The target was a DUF4393 domain-containing protein from Xanthomonadaceae, with this sequence: MTDDSSSPSEIKNKAIDYVAAGAKSILGAVPFAGSLLVELAGTVIPNQRIERISKFAAALDRRINQLEENFIHRRFSDEKFAELTEEAMRQAARSTSDERREYLASLVAHSLTEEEESQNDSRHLLRILGEINDVEIIWLRSFIGSYIGAPDDFWKTHESVLQPARAYIGAPQVEQDRHTLQESYKSHLESLGLLQRNLRLDRNKQPEIDAFTKNFAYHSPSTTPLGRMLLNVIG

The starting design was a 75-residue minibinder: SDEFRAFLESVAGLSNERARYPFFRFFLRFLVDDLGGIAAAALASDGDEDATHRLIQRKILEFAPNYLEFARRYQ

Co-folded model of the target and the binder:
């Protein structure tokens, strides 16, 4: 291993280099984290990304501490949980949003309490979470209804996002753009199966036309069971 | 390290299945305390990312032999 003809400093450096060269096979054998450790050891990564991984780990550790040990020991033998956790860490590292990292930690922790038949649901919900932005989550929450105990502060906190944009004759371009974006968010959530919208019909059973937008009129959206599942696991 | 030795003692006698949870919790603390501490210090000082990488690499390599010992014990 070491070269006996080398100085003590050179011997120490060679030993460190030798261990580094062999580290991939060692790190790859580590449960839950092998691919992450290989990446962290082998790649220069932005400091903020490392901090995001650490923040996710703290959020997850905090939530696991609140769980009863007897419920979670079986799940740590499950390869699906390991894969879920690794994917959530990758998403957390890419996100600038503290809220999203908390959502990811909640989803992973929630998966530890789920029954066997729900195991694949967490992976599907994680994929869906990765396909929507934080503004769309705010819109999705807004459709659950006030009785679910949503605090009044939610609507006030997010008023700038949730205040309905209206297209009317002479509306400023900014207002028209807000309307377009709000409709895009709702359509995207519907396409993912999280919201359901229905055309409003006139007396003749024909699609009603909004007099201002000249587009189809809709009933208020309703959150689907899948949408409720997503919001339940992200907290 | 003394922390990892204490961890190994705390899982002595557990089946491999039962040891995975304590191991996962130990790994989370490594991410929070060791990597998080390095990243926080680097961000506060606008630290060089290559220097930060070498610190992280050293920390992981110090940590990895302990994980290998754990894996060999509980394979």
């Amino acid at each position: 291993m070491t070269d006996d003809s080398s100085s003590p400093s050179e011997i120490k450096n060679k030993a460190i280099d030798y261990v580094a060269a062999g580290a991939k096979s060692i790190l790859g054998a580590v449960p839950f984290a092998g691919s992450l450790l290989v990446e962290l050891a082998g790649t220069v990564i932005p400091n903020q990304r490392i901090e995001r991984i650490s923040k996710f780990a703290a959020a997850l550790d905090r939530r696991i501490n609140q769980l009863e040990e007897n419920f979670i020991h079986r799940r740590f033998s499950d390869e699906k949980f390991a894969e879920l956790t690794e994917e959530a860490m990758r998403q957390a590292a890419r996100s600038t949003s503290d809220e999203r990292r908390e959502y990811l930690a909640s989803l992973v922790a929630h998966s530890l309490t789920e029954e066997e038949e729900s195991q694949n649901d967490s992976r599907h919900l994680l994929r869906i979470l990765g396909e929507i932005n934080d503004v769309e989550i705010i819109w999705l929450r807004s459709f659950i209804g006030s009785y679910i105990g949503a605090p009044d502060d939610f609507w006030k906190t997010h008023e700038s996002v949730l205040q309905p944009a209206r297209a009317y004759i002479g509306a400023p371009q900014v207002e028209q753009d807000r309307h377009t974006l709000q409709e895009s968010y709702k359509s995207h959530l519907e396409s993912l199966g999280l919201l359901q919208r229905n055309l409003r019909l006139d007396r003749n059973k024909q699609p009603e036309i909004d007099a201002f937008t000249k587009n189809f009129a809709y009933h208020s959206p309703s959150t689907t069971p899948l949408g409720r599942m997503l919001l339940n696991v992200i907290g | 390290s003394d922390e990892f030795r204490a961890f190994l003692e705390s899982v002595a006698g557990l089946s491999n299945e039962r040891a995975r949870y304590p191991f996962f919790r130990f790994f989370l603390r490594f991410l929070v305390d060791d990597l998080g501490g390095i990243a926080a210090a680097a961000l506060a000082s606008d630290g060089d990312e290559d220097a930060t990488h070498r610190l992280i690499q050293r920390k992981i390599l110090e940590f990895a032999p302990n994980y290998l010992e754990f894996a060999r014990r509980y394979q």

The site was largely helical. The binder's second helix lay across a hydrophobic patch that included target Phe32, Leu60, Ile64 and Phe76, with polar Asp61 and Asn65 alongside. Its third helix reached target Leu40, Ala41 and the loop after them. All structures and binding effects here were computed, and none was measured. Each variant was built on the best design so far, which we'll call the template.

## Variant 1: E17S + R25W

By the model's reckoning, E17S + R25W was a far weaker binder than the template. Binder Glu17 had only grazed target Ser77, but Arg25 had formed a salt bridge with target Asp61, hydrogen-bonded to Asn65 and rested against Ile64. Tryptophan cannot supply that charge, which makes it the likelier culprit, although the variant could not be placed reliably on the target.

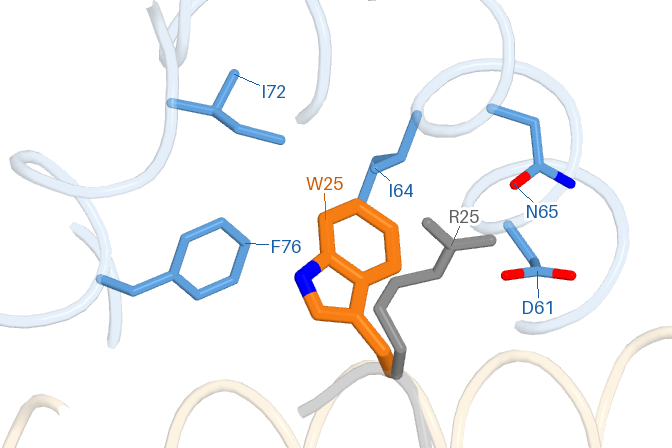
R25W overlaid on the template's pose near target Asp61, Ile64 and Asn65, with the old side chain gray, the new one orange and target residues blue. Each close-up shows one of several predicted models, with close polar atoms joined by dashes; the description keeps to bonds found in a majority of the models.

## Variant 2: F24Y + R25N

In our computational screen, F24Y + R25N was predicted to weaken binding sharply, and no dependable pose emerged. Binder Phe24 had nestled among target Phe32, Leu60, Ile64, Phe76 and Thr85, where a tyrosine hydroxyl might be costly to bury. Asparagine, short and neutral, could not replace Arg25's salt bridge. Either mutation might have been responsible.

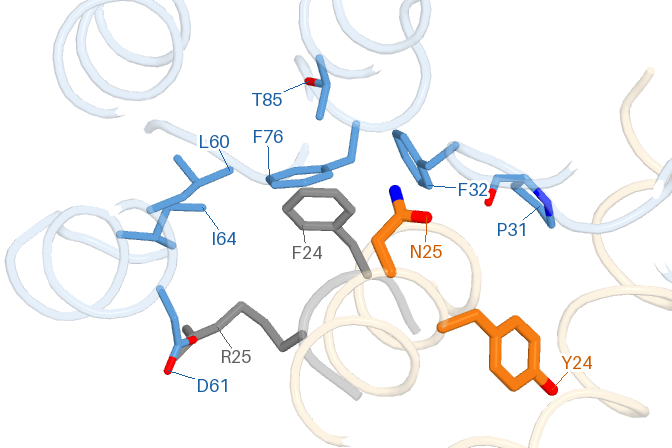
F24Y + R25N overlaid on the template's pose, with target Phe32, Leu60, Asp61, Ile64 and Phe76.

## Variant 3: R25Y + L43Q

For R25Y + L43Q, the predicted consequence was a large loss of binding. Binder Tyr25 held no lasting contact where arginine had gripped target Asp61 and Asn65. Gln43 hydrogen-bonded to target Glu51, but gave up leucine's packing along Asn47, Gln48 and Glu51. The binder shifted, and its Phe24 left target Leu60. The new hydrogen bond apparently could not make up for all this.

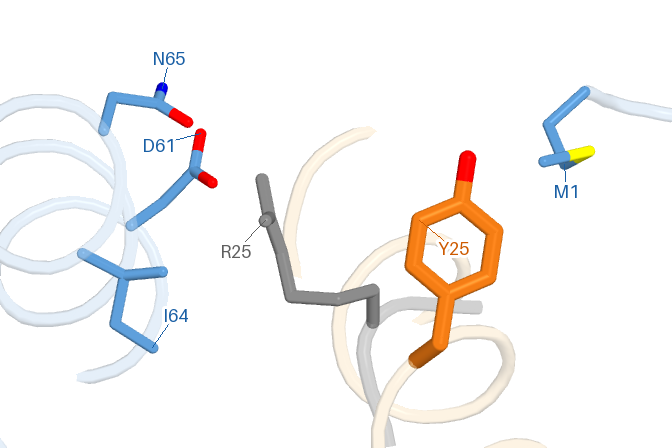
R25Y beside target Asp61, Ile64 and Asn65.

## Variant 4: R20S + L28K

R20S + L28K likely disfavored complex formation, and strongly. Binder Arg20 had leaned on target Phe76, while Leu28 had fitted against Ala57, Leu60 and Asp61. Lysine might seem a natural partner for that aspartate, but it probably brought a charge into a mostly hydrophobic slot. With the pose uncertain and Arg20 shortened too, that remained an inference.

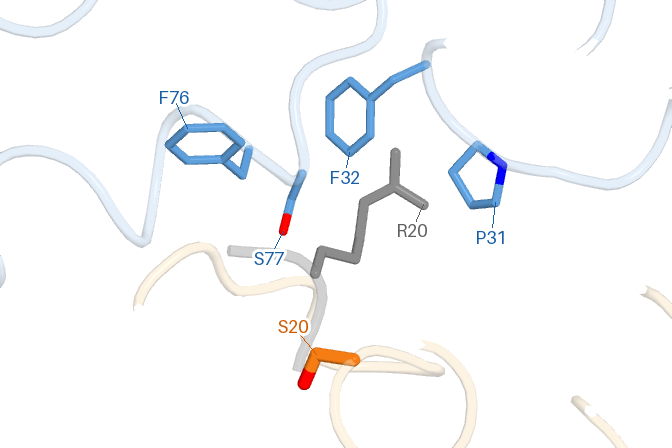
R20S overlaid on the template's pose, near target Phe32, Phe76 and Ser77.

## Variant 5: P65E + Y74H

The model rated P65E + Y74H a stronger binder than the template. Binder Pro65 had made no lasting contact, whereas Glu65 lay against target Tyr18. Removing a proline may also have regularized the third helix. Position 74, in a binder loop, stayed off the interface, though its contribution could not be separated. Elsewhere, binder Ala19 gained target Ile26, and Arg20 gained Ala29 and Ser77. This variant became the template.

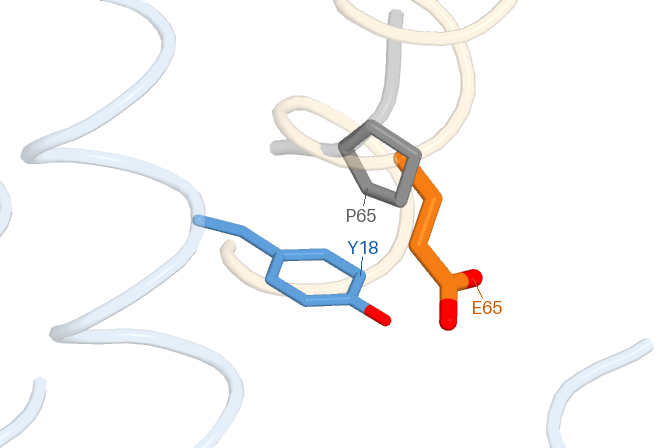
P65E beside target Tyr18, with the old binder overlaid on the new pose.

## Variant 6: Q57D + Y67L

Q57D + Y67L was predicted to weaken binding greatly. In the new template, binder Tyr67 had covered target Gly22, Ser25, Ile26 and Leu27, hydrogen-bonding to Ser25 and to the backbone of Ile26 and Leu27. Leucine, shorter and without a hydroxyl, kept none of this. Binder Asp57 still touched target Lys12 but lost glutamine's hydrogen bond to the Ala41 backbone. Both losses plausibly mattered.

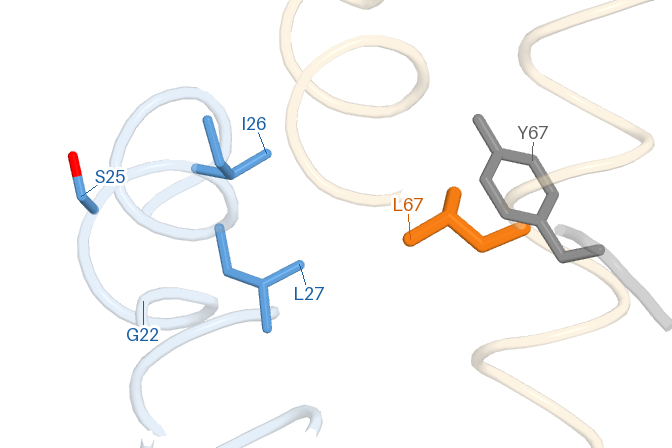
Y67L with target Gly22, Ser25, Ile26 and Leu27.

## Variant 7: F23L + R25Y

The computed effect of F23L + R25Y was a steep drop in binding. Binder position 23 traded target Ile26 for Val30, Tyr25 again found no steady partner, and the pose shifted. Every replacement of Arg25 had fared badly, each alongside a different second mutation, which pointed to its link with target Asp61 and Asn65 as an anchor.

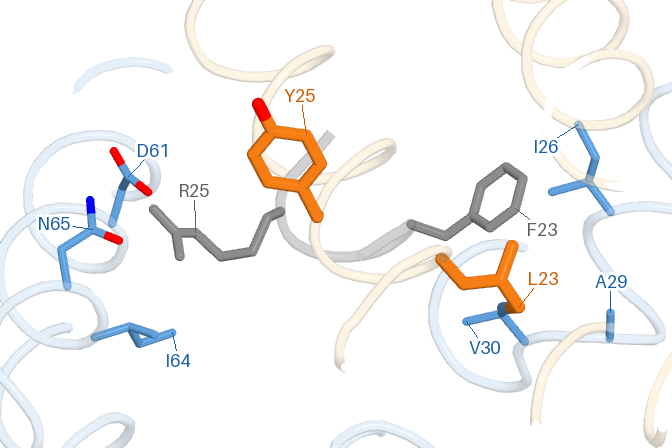
F23L + R25Y with target Ile26, Val30, Asp61, Ile64 and Asn65.

## Variant 8: F23L + L43A

F23L + L43A likely disfavored complex formation. Binder Leu23 kept phenylalanine's contact with target Ile26. Ala43, however, no longer reached target Asn47, Gln48 or Glu51. Even polar residues offer carbon stems to pack against, and losing that cover was the more visible cost, though Leu23 may have shared the blame.

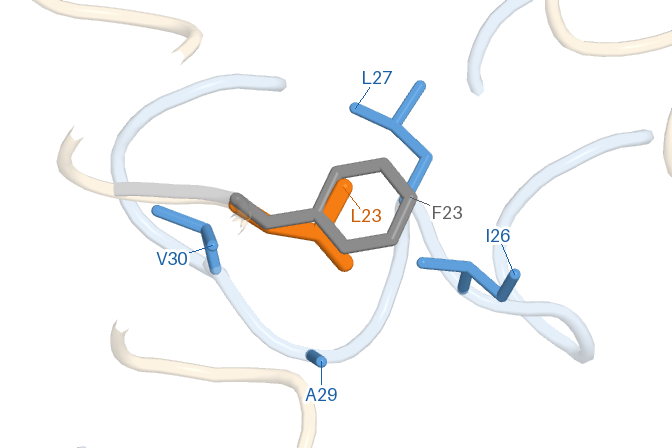
F23L near target Ile26, Leu27, Ala29 and Val30.

## Variant 9: R58K + Y67R

By the model's reckoning, R58K + Y67R bound much more weakly than the template, and its placement was unreliable. R58K conserved the charge of a binder residue that had touched target Ile11. Y67R was more drastic, putting a flexible, charged chain where a ring had lain across target Gly22 and Ser25 to Leu27. Together with variant 6, this suggested that tyrosine suited the spot.

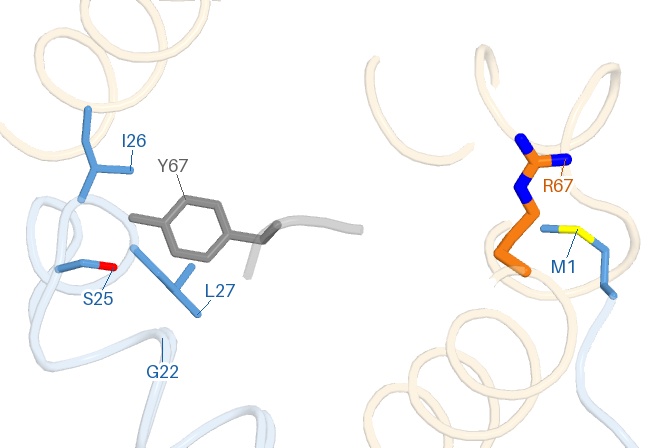
Y67R overlaid on the template's pose, near target Gly22, Ser25, Ile26 and Leu27.

## Variant 10: E49K + T52I

Our screen predicted that E49K + T52I would weaken binding. Binder Glu49 had touched target Pro46 and hydrogen-bonded to the Asn47 backbone, and lysine did neither. Its side chain donates hydrogen bonds where glutamate accepts them. Binder Ile52 only brushed Asn47, against which threonine had packed, so both mutations seemed to loosen this edge of the site.

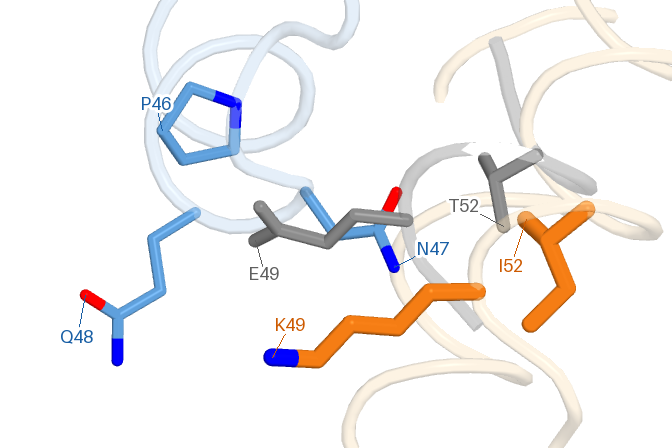
E49K + T52I with target Pro46, Asn47 and Gln48.

## Variant 11: Y21F + F23V

For Y21F + F23V, the predicted consequence was little or no difference. Binder Phe21 kept target Ile64 and Ile72, exchanging Glu69 and His73 for Phe76. Binder Val23 held target Ile26 and added Val30. It appeared that the hydroxyl at 21 was dispensable here and that position 23 did not need a ring. The template was retained.

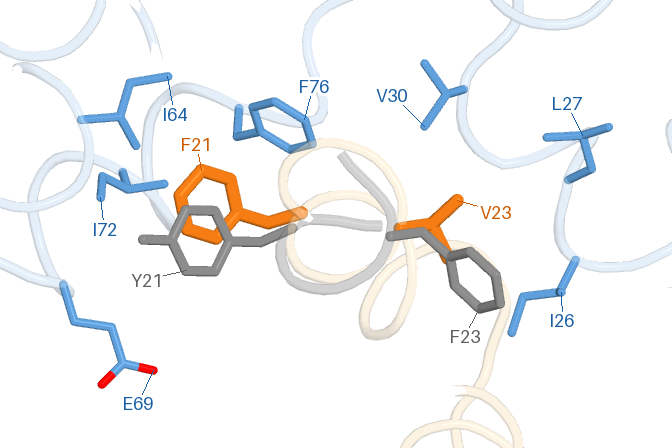
Y21F + F23V with target Ile26, Val30, Ile64, Ile72 and Phe76.

## Variant 12: F30N + L31T

F30N + L31T likely disfavored complex formation by a wide margin, leaving no trustworthy pose. Binder Phe30 had hardly touched target Leu37, while Leu31 had packed against Leu36 and Ala57 and made a backbone hydrogen bond with Ser54. Smaller, polar side chains probably filled this region poorly, and both are less comfortable in a helix.

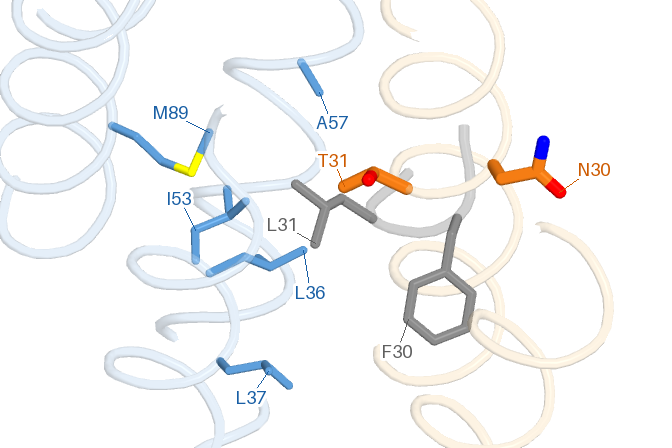
F30N + L31T overlaid on the template's pose, with target Leu36, Leu37, Ile53, Ala57 and Met89.

## Variant 13: Y21W + L31K

The model judged Y21W + L31K a far weaker binder and could not settle on a pose. Tryptophan may have been too bulky where binder Tyr21 had met target Ile64, Glu69, Ile72 and His73. Lysine put a charge where Leu31 had covered target Leu36 and Ala57. Both polar replacements of Leu31 had now accompanied large predicted losses, though neither was tested alone.

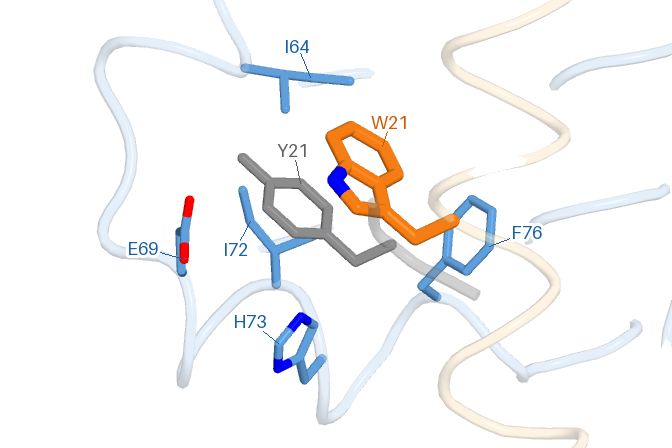
Y21W overlaid on the template's pose, among target Ile64, Glu69, Ile72, His73 and Phe76.

## Variant 14: N16S + I56Q

N16S + I56Q was predicted to leave binding about unchanged. Binder Asn16 had only skimmed target Ile26 and Ala29, and serine still skimmed Ile26. Binder Gln56 traded isoleucine's packing on target Ile50 for glancing contacts with Asn47 and Ile50. Neither position seemed to bear much load, and the template stayed.

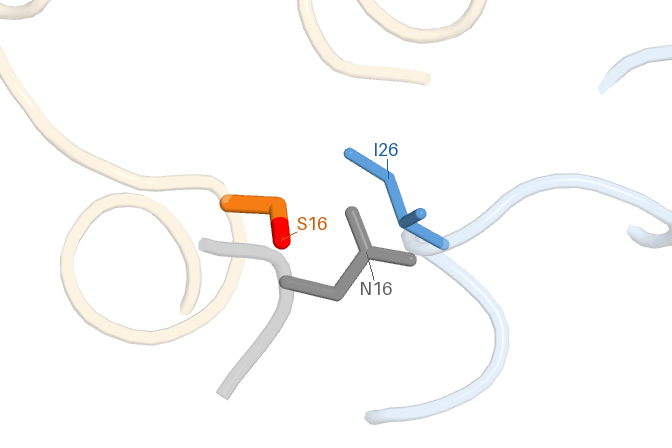
N16S beside target Ile26.

## Variant 15: F23L + L35H

The computed consequence of F23L + L35H was a large loss of binding. Binder Leu23 still met target Ile26, and His35 lost only leucine's faint contacts with Leu40 and Ile50. Those differences hardly explained the result. Farther along, binder Ala39 left target Ile50, and Leu43 left Asn47 and Glu51, so histidine may have disturbed that end of the helix. Still, every variant carrying F23L had ranked lower, so it could not be cleared.

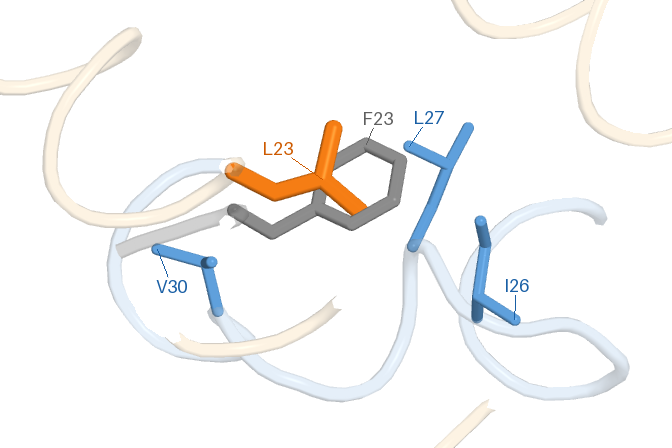
F23L with target Ile26, Leu27 and Val30.

## Variant 16: R18E + P22L

R18E + P22L likely favored complex formation. Binder Arg18 had scarcely reached target His73, whereas Glu18 packed against it, and neighboring Glu17 gained target Arg74. A negative charge may have suited that histidine and arginine better. Binder Leu22 made no lasting contact, but replacing proline may have steadied the second helix. The credit could not be divided, and both mutations passed into the new template.

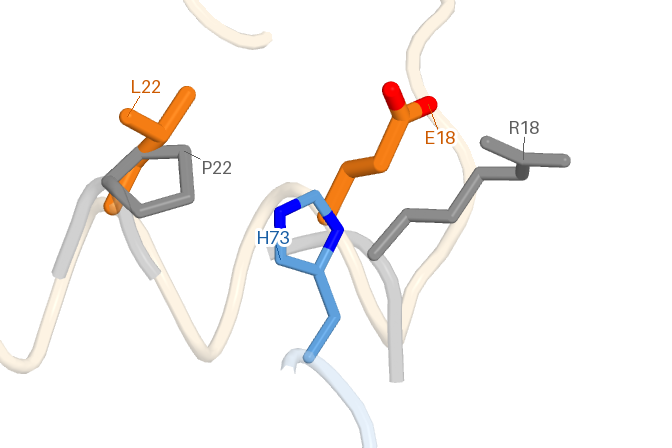
R18E beside target His73, with the old binder overlaid on the new pose.

## Variant 17: L68M + A71S

By the model's reckoning, L68M + A71S was a weaker binder than the template. Binder Met68 kept target Tyr18 and added Ala21, while Ser71 touched Gly22 in place of alanine's partner, Ile26. Binder Tyr67 also lost target Ala33 and Leu37. A more flexible chain at 68 and a polar one at 71 may have seated the third helix less well.

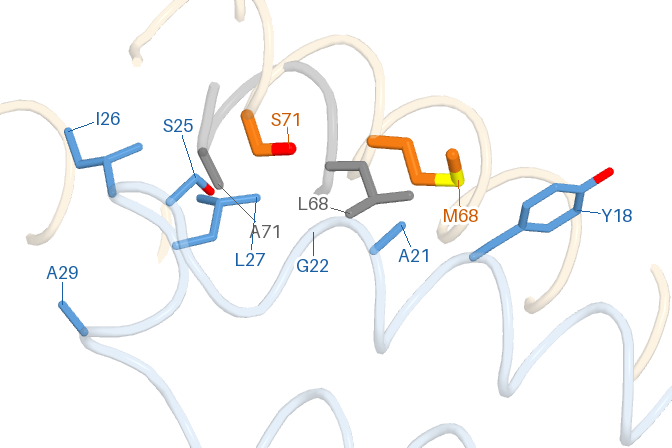
L68M + A71S with target Tyr18, Ala21, Gly22 and Ile26.

## Variant 18: R20Y + L43I

In our screen, R20Y + L43I was predicted to leave binding essentially unchanged. Binder Tyr20 rested on target Ser77, where arginine had lain on Ala29 and Val30. Binder Ile43 preserved leucine's packing along target Asn47, Gln48 and Glu51. Since glutamine and alanine had appeared in poorer variants, position 43 seemed to prefer a sizable aliphatic side chain. The template was kept.

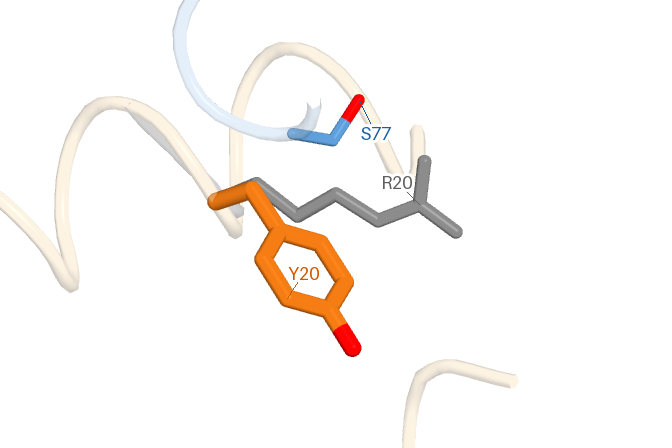
R20Y beside target Ser77, with the old binder overlaid on the new pose.

## What the target wanted

The best design was variant 16, carrying R18E + P22L + P65E + Y74H. It was predicted to bind far better than the start, with a confidently modelled interface. Its sequence was: SDEFRAFLESVAGLSNEEARYLFFRFFLRFLVDDLGGIAAAALASDGDEDATHRLIQRKILEFAENYLEFARRHQ

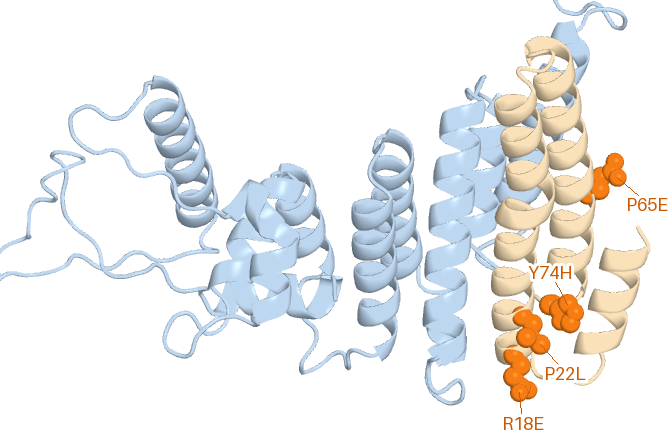
The final complex, with the target pale blue, the binder pale orange and the side chains that differ from the start as orange spheres.

Mutations always came in pairs, so these lessons were inferences. On the binder's second helix, the predictions favored Arg25 opposite target Asp61 and Asn65, surrounded by hydrophobic side chains. Phe24 sat among target Phe32, Leu60, Ile64 and Phe76, with Leu28 against Ala57 and Leu60, and Leu31 against Leu36 and Ala57. Binder position 21 accepted tyrosine or phenylalanine over target Ile64, and position 43 accepted leucine or isoleucine along Asn47, Gln48 and Glu51.

On the third helix, the predictions favored Tyr67, although in the final model it packed against target Val30, Ala33, Gly34 and Leu37 without its earlier hydrogen bonds. They also favored keeping binder Glu49, Thr52, Leu68 and Ala71. Both predicted gains paired a new glutamate at the rim, facing target Tyr18 or His73, with the removal of a helical proline. Binder positions 16, 20 and 56 allowed some latitude.

What the predictions argued against was replacing Arg25 or Tyr67, putting polar or charged side chains at binder positions 24, 28, 31 and 35, and shrinking position 43.